This question-and-answer account concerns a minibinder aimed at a HutD family protein from Chitinivorax.

Target sequence: MQILLAHQYAVRPWKNGGGQTRDIIVSPPGADFDKLDWRASMAQIEQPGPFSAFPGLDRSLTLLAGERLNLHEQDHCYTLTPHAPSIDFTGETVFDATIPDGPVLDFNVMSRRNRCQHQLQRRTLHQTQTLCRTGEALLVFVVAGRLDIADSGLSLGLHDALLLTEADPAQLTVTGHHADAALVSITYFLK
Starting binder, 65 residues, the first parent sequence: MDYEKLSKLNKFEFRYSMLIFKALARKFEDMKEEGLAEDPQAMKDFLAELGQVLRKFIAFLEENP

The predicted pose of the binder on its target:
């Protein structure tokens, strides 16, 4: 299994100065947008502005911090809040983002539509639970609190993550300490 | 090294920490509404989380005077 520590994420300020991105993981390792199968990142949004389009990728966002993120597309507006934090959309969608209640931080997943799919779920993890990798990968990202990994002495804190692949056991036992997690399941299409 | 570029990175890192503190404040208000603020174990877990965030932020400030 692969441990991803928040302090090790590459930080990329946006050219427009309106925010920055923290790169969590890309698969295959080192792949650019033309070649990636899937990717996880955090975006710190400090100013309103357009989202980039990523044709051929499916996307999910979940709000990690901040009060309100409005995503405008034509005549529709989708609002993310701490109570309703998540949205799934296609990479062809071009949102204009507004942040009427100040800066926000979100967690973003992309997957290449013709190679694989992802599912993003938010889950409260308190006490001992077993998580299952049902496809080729499971990413466990800590949104809040702390996760202890069974029989390892490892502990994950805020914005740390863990990746399980087919090289790992399908089951992972964790003990949550009033934790909230983003679970990303990855399933590849058969060749 | 470009001082203006470094100043921008430090400002974003400071604001990242402030976003985390705001999220913790909301979590505490939610805990009060759910009755968890009176649960000793829930409070221990929250205070441990707050302590980790504070240590990381203090380390950032010491590295960027």
């Amino acid at each position: 299994m692969q441990i991803l520590l928040a302090h090790q994420y590459a930080v990329r300020p946006w050219k427009n100065g309106g925010g920055q991105t923290r790169d969590i993981i890309v698969s295959p390792p080192g792949a650019d947008f033309d070649k990636l199968d899937w990717r996880a990142s955090m975006a710190q949004i400090e100013q309103p502005g357009p989202f980039s389009a990523f044709p051929g990728l499916d996307r999910s966002l979940t709000l990690l911090a901040g009060e309100r993120l409005n995503l405008h597309e034509q005549d529709h507006c989708y609002t993310l809040t701490p109570h309703a934090p998540s949205i799934d959309f296609t990479g062809e969608t071009v949102f204009d983002a507004t942040i009427p209640d100040g800066p926000v931080l979100d967690f973003n997943v992309m997957s290449r539509r013709n190679r694989c799919q992802h599912q993003l779920q938010r889950r409260t993890l308190h006490q001992t639970q077993t998580l299952c990798r049902t496809g080729e990968a499971l990413l466990v990202f800590v949104v809040a609190g702390r996760l202890d990994i069974a029989d390892s002495g490892l502990s994950l804190g805020l914005h740390d993550a863990l990746l399980l692949t087919e090289a790992d056991p399908a089951q992972l036992t964790v003990t949550g300490h009033h934790a909230d997690a983003a679970l990303v399941s990855i399933t590849y299409f058969l060749k | 090294m470009d001082y203006e570029k470094l100043s921008k990175l430090n400002k974003f890192e400071f604001r990242y920490s402030m976003l985390i503190f705001k999220a913790l404040a909301r979590k505490f208000e939610d805990m009060k509404e759910e009755g968890l603020a009176e649960d000793p174990q829930a409070m221990k877990d929250f205070l441990a989380e707050l302590g980790q965030v504070l240590r990381k932020f203090i380390a950032f400030l010491e590295e960027n005077p």

Everything here, structures and outcomes alike, is computed rather than measured: the outcomes are predictions of binding, taken from a model's own judgement of the interface.

Q: On the binder's second helix, Glu49 is shortened by one carbon while its negative charge is kept: Glu49Asp. How does this variant compare with the parent sequence?

A: It is predicted to weaken binding, so the parent sequence stays as it was. In the parent, the side chain of Glu49 hydrogen-bonds to the backbone of the target's Gly145, a loop residue, and packs against that same glycine. Asp49 is modelled making both contacts too. The contacts therefore don't explain the loss; the shorter reach of aspartate may make the same bond harder to hold, but that is only an inference.

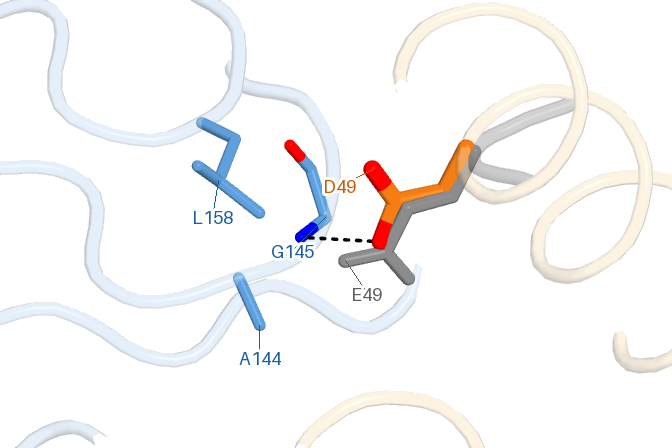
Close-up of Glu49Asp, with the old side chain in gray, the new one in orange and the target's Ala144, Gly145 and Leu158 in blue. Throughout, dashed lines are the polar contacts of just the one model drawn; the text follows the consensus of the predictions, so the two can differ.

Q: What happens when an acid on the same helix is lengthened instead, with Asp45Glu?

A: This variant underperforms in silico, and Asp45 is retained. Asp45 lies against the target's His177 and His178 and hydrogen-bonds to His178. Glu45 still touches both histidines and now hydrogen-bonds to both, so the local picture looks richer, not poorer. The one recorded cost is elsewhere: the binder's Glu49 no longer packs on the target's Gly145. The longer side chain may shift the helix slightly, which would fit that loss.

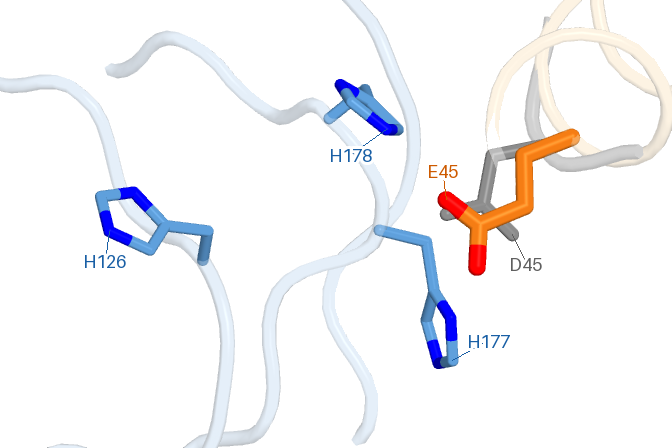
Close-up of Asp45Glu, with the target's His126, His177 and His178.

Q: Glu13, on the binder's first helix, gives up its charge for a small polar side chain: Glu13Thr. Is the variant an improvement?

A: No, it is predicted to weaken binding, and the parent sequence is unchanged. Glu13 forms a salt bridge with the target's Arg22, whereas Thr13 makes only a marginal contact with the target's Gln20. The binder's Val53 and Lys56 gain contacts around the target's Gly157 and Leu158, but Ala23, Ala42 and Asp45 each lose one. The likeliest reason for the drop is that threonine, being uncharged, cannot pair with Arg22.

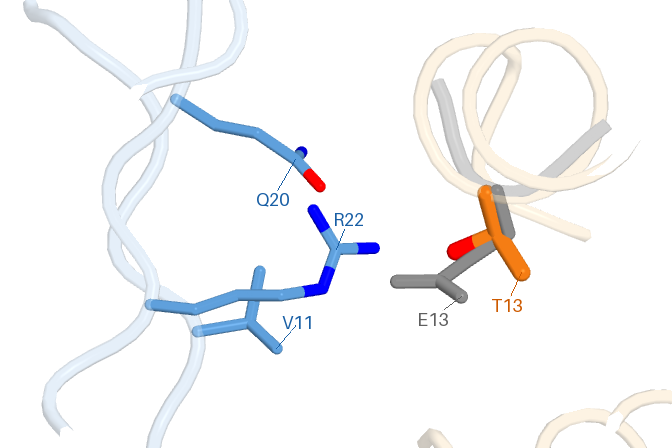
Close-up of Glu13Thr, with the target's Val11, Gln20 and Arg22.

Q: Two edits now come together on the first helix, one enlarging a side chain and one removing it: Leu19Phe and Ala23Gly. What is the result?

A: The pair is predicted to be strongly deleterious, and neither edit is kept. Leu19 packs on the target's Gln44, Ala65, Pro103 and Val104; Phe19 keeps all four and adds Leu105. Ala23 packs on the target's Ala65, but Gly23 has no steady contact with the target. Other changes follow: the binder's Asp45 swaps its hydrogen bond to His178 for a salt bridge with the target's Arg146, and Arg26 no longer packs on Pro82. Phenylalanine's extra bulk may be crowding a site that leucine fills well, but the variant cannot say which edit does the harm.

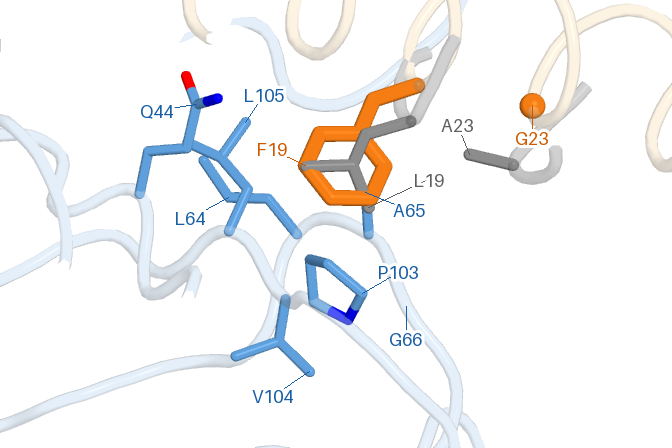
Close-up of Leu19Phe and Ala23Gly, with the target's Gln44, Ala65, Pro103, Val104 and Leu105 among the residues drawn.

Q: Leu19 is edited again, this time to an acid, alongside an aromatic on the second helix: Leu19Glu and Glu49Phe. Does the variant hold up?

A: It is predicted to weaken binding by a large margin, so the parent sequence carries on. The model finds no position it trusts for either new side chain, so their contacts cannot be read. What is put at risk is clear: the packing of Leu19 on Gln44, Ala65, Pro103 and Val104, and the bond from Glu49 to the backbone of Gly145. A charged side chain is probably a poor match for the largely nonpolar surface under position 19, though the two edits are not separated here.

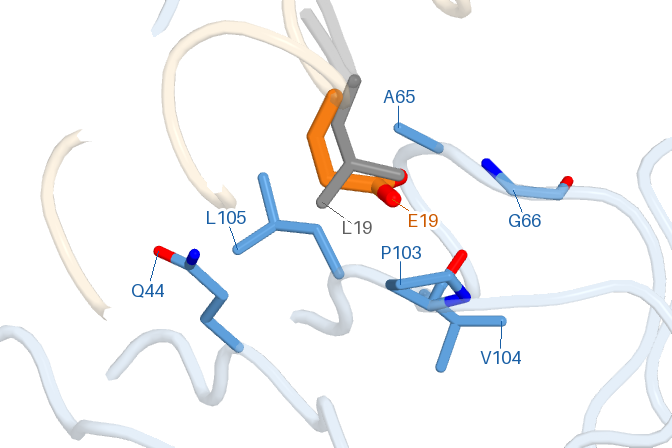
Close-up of Leu19Glu, laid onto the earlier design's pose, with the target's Gln44, Ala65, Pro103, Val104 and Leu105 among the residues drawn.

Q: Near the start of the first helix, a large aromatic becomes a small acid: Phe12Asp. How much does that matter?

A: The variant is predicted to be neutral, about level with the parent sequence, which is kept. Phe12 packs on the target's Gly19, Gln20 and Glu46, while its backbone hydrogen-bonds to Gln44. Asp12 packs only on Gln20 but keeps the backbone bond. Since so much packing goes at so little predicted cost, the aromatic ring seems to contribute little here.

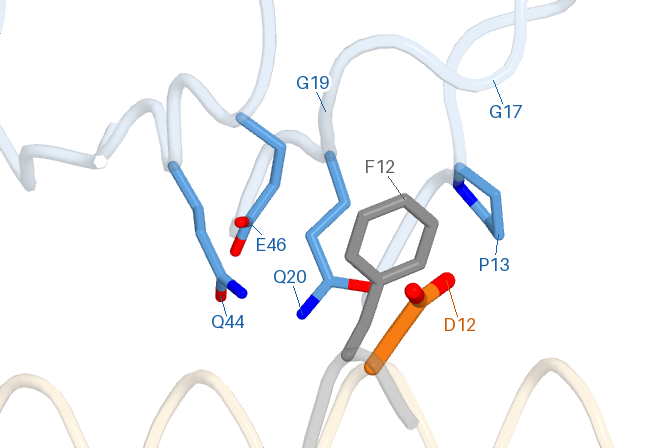
Close-up of Phe12Asp, with the target's Gly19, Gln20, Gln44 and Glu46 among the residues drawn.

Q: Two more edits fall on the first helix, Leu9Met and Lys27Trp. Where does this variant land?

A: It lands far below the parent sequence in silico, and both edits are dropped. Position 9 has only marginal contacts before and after. At position 27, the lysine side chain hydrogen-bonds to the backbone of the target's His178; Trp27 packs on His178 without that bond. The binder's Glu49 also loses its hydrogen bond to the backbone of Gly145. Losing two polar anchors is a plausible reason for the fall, although the edits were not tried apart.

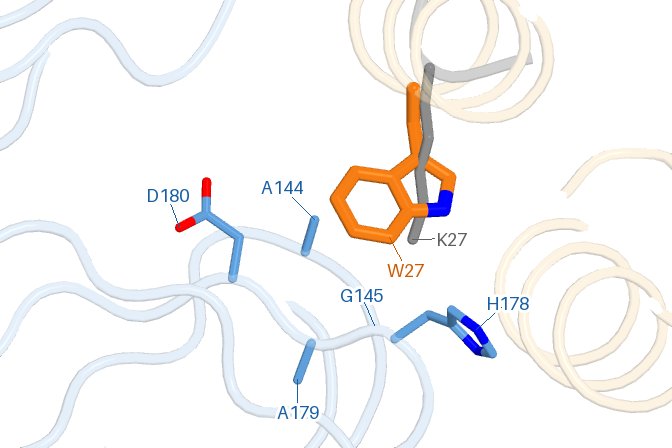
Close-up of Lys27Trp, with the target's Ala144, Gly145 and His178 among the residues drawn.

Q: What if both aromatics at the front of the first helix become small and polar, with Phe12Thr and Tyr16Ser?

A: The variant is predicted to be deleterious, and the parent sequence stands. Thr12 still packs on the target's Gln20 and keeps the backbone bond to Gln44, but loses Gly19 and Glu46. Tyr16 packs on the target's Arg22, Leu105 and His159 and hydrogen-bonds to His159; Ser16 has just a slight contact with Gln44. Serine is probably too small to replace what tyrosine does, though the pair leaves the blame formally shared.

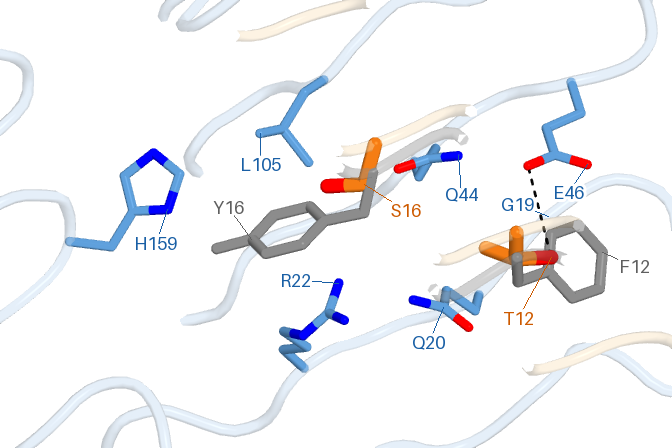
Close-up of Phe12Thr and Tyr16Ser, with the target's Gly19, Gln20, Arg22, Gln44, Glu46, Leu105 and His159.

Q: An aromatic enters the first helix and a proline the second: Ile20Phe and Ala42Pro. What does the model make of them?

A: It predicts much weaker binding, and the parent sequence is not changed. Ile20 packs on the target's Leu158 and His159, and Ala42 on His178. Neither Phe20 nor Pro42 is placed with any confidence, so the new contacts are unknown and cannot explain the result. Nor can the loss be assigned to one edit.

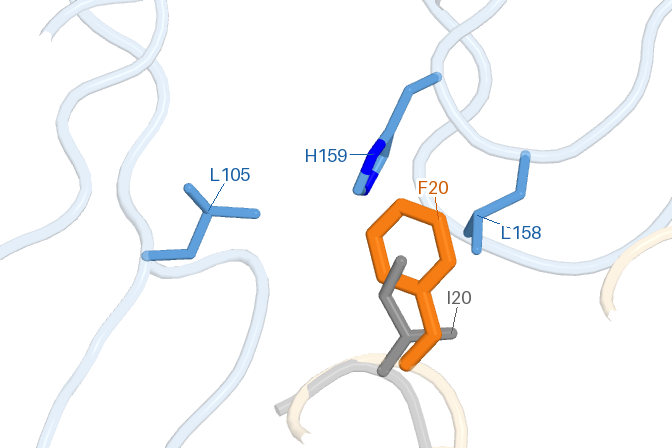
Close-up of Ile20Phe, with the target's Leu105, Leu158 and His159.

Q: Position 20 is revisited with a side chain of the same size but a different branching: Ile20Leu. Does so small an edit register?

A: Yes, this variant outperforms the parent sequence in silico and becomes the new parent. Leu20 itself touches less, keeping the target's Leu158 but not His159. The gains appear on the second helix: the binder's Glu49 now also packs on Ala144, and Gln52 packs on Gly157 and hydrogen-bonds to the backbone of Leu158. Leucine's different shape may let the two helices settle better on the target, an inference from those distant gains.

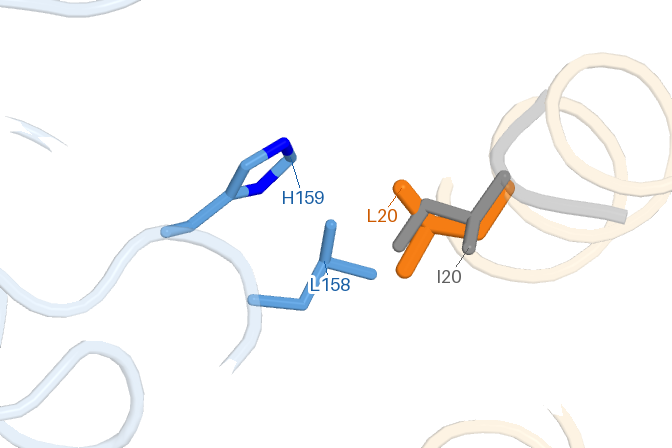
Close-up of Ile20Leu, with the target's Leu158 and His159.

Q: With Leu20 in place, Tyr16 is exchanged for a larger aromatic: Tyr16Trp. Is bigger better?

A: Not by this prediction: the variant underperforms, and Tyr16 remains. Trp16 keeps packing on the target's Arg22, Leu105 and His159 and adds Met42 and Gln44, but the hydrogen bond to His159 is gone. On the second helix, Gln52 stops packing on Gly157. The lost hydrogen bond may outweigh the added surface.

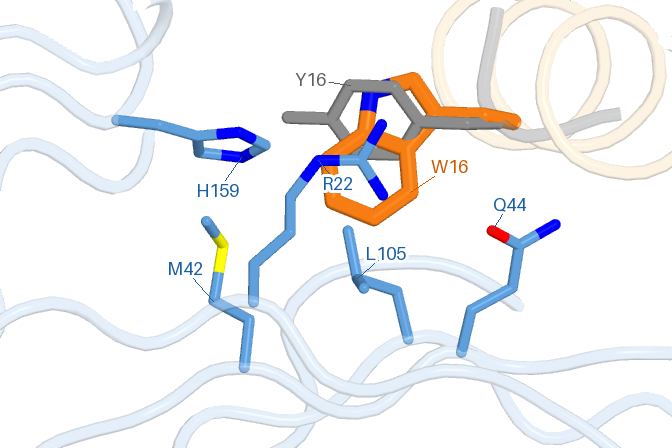
Close-up of Tyr16Trp, with the target's Arg22, Met42, Gln44, Leu105 and His159.

Q: Tryptophan is next placed at position 12, together with an acid already seen at position 49: Phe12Trp and Glu49Asp. How does the pair fare?

A: It is predicted to weaken binding, and the parent sequence keeps Phe12 and Glu49. Trp12 packs on the target's Gly19, Gln20 and Glu46 just as Phe12 does, but the backbone bond to Gln44 disappears. Asp49 keeps its bond to the backbone of Gly145 and its packing there, yet loses Ala144. Aspartate's shorter side chain may explain that last loss; how the overall penalty divides is unknown.

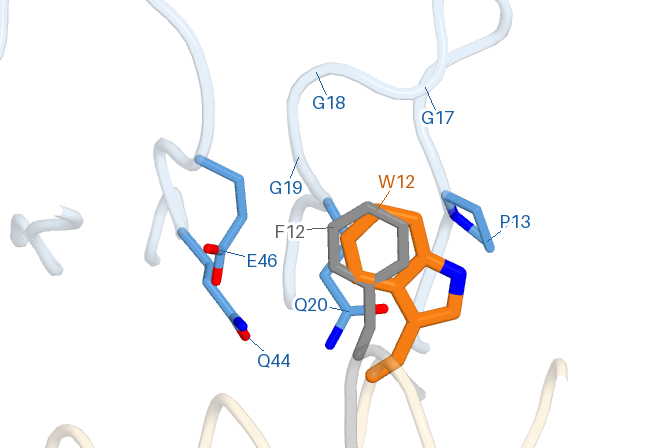
Close-up of Phe12Trp, with the target's Gly19, Gln20, Gln44 and Glu46 among the residues drawn.

Q: Two polar positions, one on each helix, now receive aromatics: Glu13Trp and Gln52Tyr. What follows?

A: The variant is predicted to be deleterious, and neither edit goes forward. Trp13 has only a faint contact with the target's Arg22, in place of Glu13's salt bridge. Tyr52 still packs on the target's Gly157 and Leu158 but lacks the hydrogen bond that Gln52 makes to the backbone of Leu158. Uncharged tryptophan cannot replace the salt bridge, which is a likely part of the loss, but position 52 may share in it.

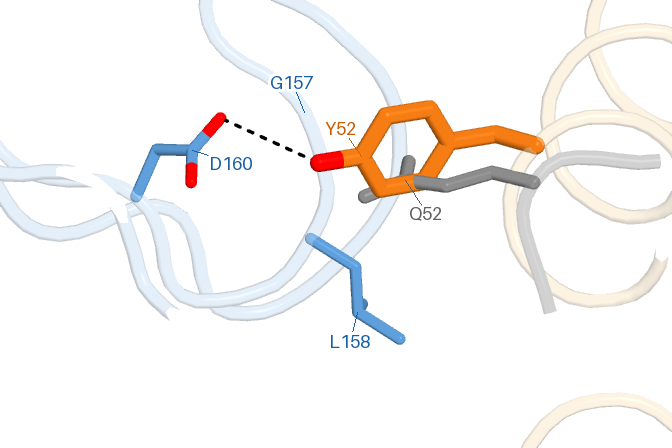
Close-up of Gln52Tyr, with the target's Gly157, Leu158 and Asp160.

Q: What if the side chains at positions 27 and 42 are both trimmed, by Lys27Asn and Ala42Gly?

A: Binding is predicted to be far weaker, and the parent sequence is kept. Asn27 loses the hydrogen bond to the backbone of the target's His178 and makes only slight contact with Ala144. Gly42 likewise has little hold on His178, where Ala42 packs. The binder's Met31 and Leu36 move onto His178, and Asp45 trades its bond there for a salt bridge with Arg146, without rescuing the prediction. Asparagine is probably too short to do lysine's job, though glycine's share is not isolated.

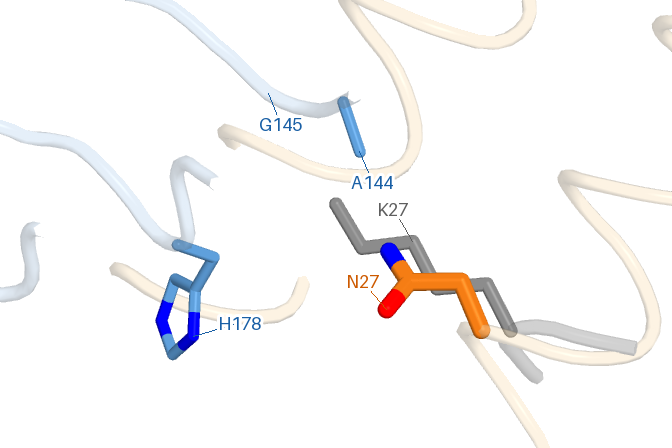
Close-up of Lys27Asn, with the target's Ala144, Gly145 and His178.

Q: Two edits introduce charge, one on each helix: Leu9Lys and Gln52Glu. Do they help?

A: Together they are predicted to be beneficial, and both are carried into a new parent sequence. Glu52 gives up Gln52's packing on the target's Gly157 and Leu158 and its bond to the backbone of Leu158, and forms a salt bridge with Arg146 instead. Lys9 has no steady contact with the target, so the contacts give no reason for any effect it has. The attraction between Glu52 and Arg146 is the more visible explanation, but the two edits are untested apart.

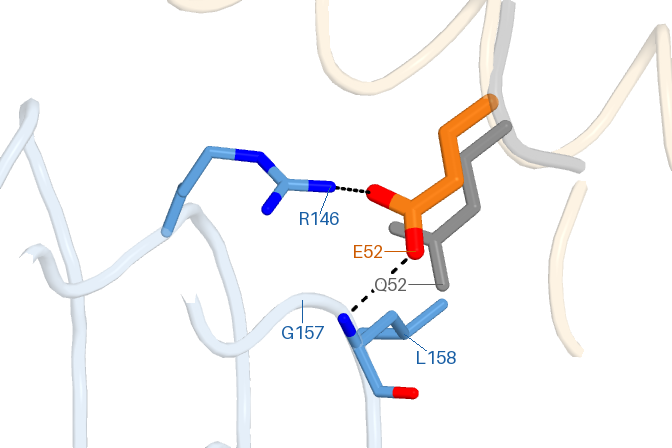
Close-up of Gln52Glu, with the target's Arg146, Gly157 and Leu158.

Q: On this updated parent, Glu13 is shortened and Lys27 becomes aromatic: Glu13Asp and Lys27Phe. What is the outcome?

A: The variant falls far behind in silico, and the parent sequence is unchanged. Asp13 keeps the charge but only grazes the target's Arg22, so the salt bridge is lost. Phe27 packs on the target's Ala144, Gly145 and His178, yet lacks lysine's bond to the backbone of His178. Nearby, Tyr16 no longer packs on His159, nor Leu19 on Gln44. The loss of two polar links is a reasonable explanation, with the shares undecided.

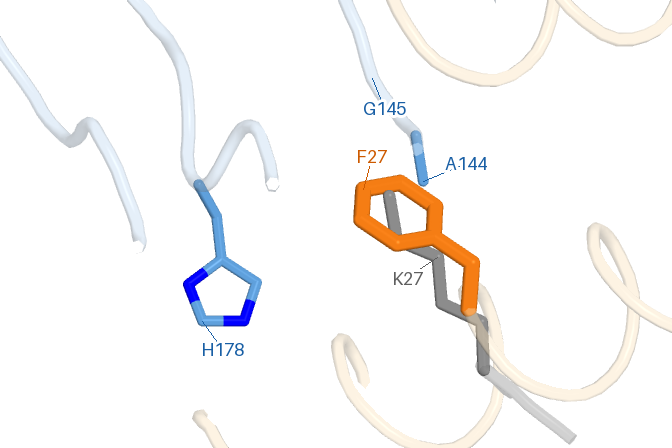
Close-up of Lys27Phe, with the target's Ala144, Gly145 and His178.

Q: Finally, the charge at position 49 is reversed: Glu49Arg. Can a long basic side chain serve there?

A: It is predicted to weaken binding severely, and Glu49 stays. Arg49 still packs on the target's Ala144 and Gly145 but no longer bonds to the backbone of Gly145. Lys27 also loses its bond to the backbone of His178, Leu19 its packing on Gln44, and Ala42 its packing on His178. Arginine's opposite charge and greater length probably suit this spot poorly.

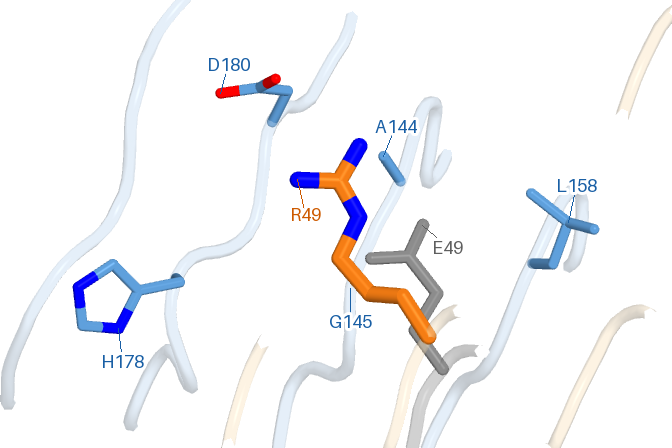
Close-up of Glu49Arg, with the target's Ala144, Gly145, Leu158 and His178 among the residues drawn.

Q: Which design is the overall best, and how does it differ from the start?

A: It is the last parent sequence, carrying Leu9Lys, Ile20Leu and Gln52Glu. It is predicted to bind far better than the starting design, through a confidently modelled interface.

Final binder sequence: MDYEKLSKKNKFEFRYSMLLFKALARKFEDMKEEGLAEDPQAMKDFLAELGEVLRKFIAFLEENP

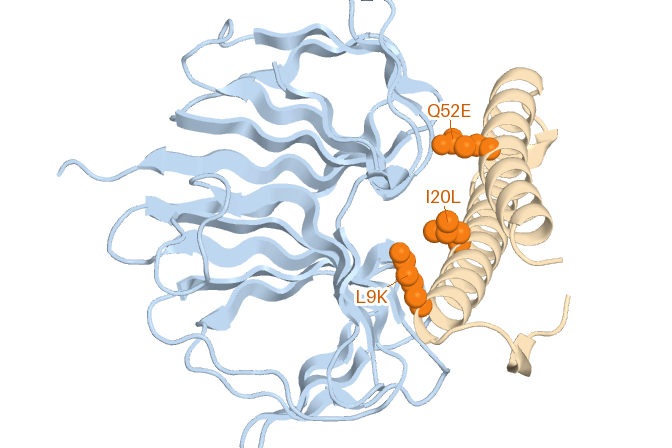
The whole final complex, with the target in pale blue, the binder in pale orange and the side chains that differ from the start as orange spheres.

Q: What, then, does this target want from a binder?

A: The predictions favor a first helix that combines a nonpolar core with precise polar links. Leucine suits position 19, against the target's Ala65, Pro103 and Val104; phenylalanine and glutamate there both belong to poor variants, each with a second edit. Leucine is favored over isoleucine at position 20. Tyrosine suits position 16, where it both packs and hydrogen-bonds to His159; tryptophan alone does worse. Position 13 favors glutamate, long enough and negative enough to pair with Arg22. Position 12 is more forgiving, since aspartate is neutral there.

Lysine at position 27 looks important for reaching the backbone of His178: asparagine, tryptophan and phenylalanine all appear in much weaker variants, though always with a partner edit. Small alanines at 23 and 42 are the cautious choice, as their replacements were also tested only in pairs.

On the second helix, the predictions favor aspartate at 45, beside His177 and His178, and glutamate at 49, bonded to the backbone of Gly145. Glutamate at 52 looks promising opposite Arg146, but its benefit is not separated from that of Lys9. The things to avoid are losing the charge that faces Arg22, reversing the charge at position 49, and trading a hydrogen bond for aromatic bulk. Extra contacts alone are a poor guide here: several variants gain them and are still predicted to bind less well.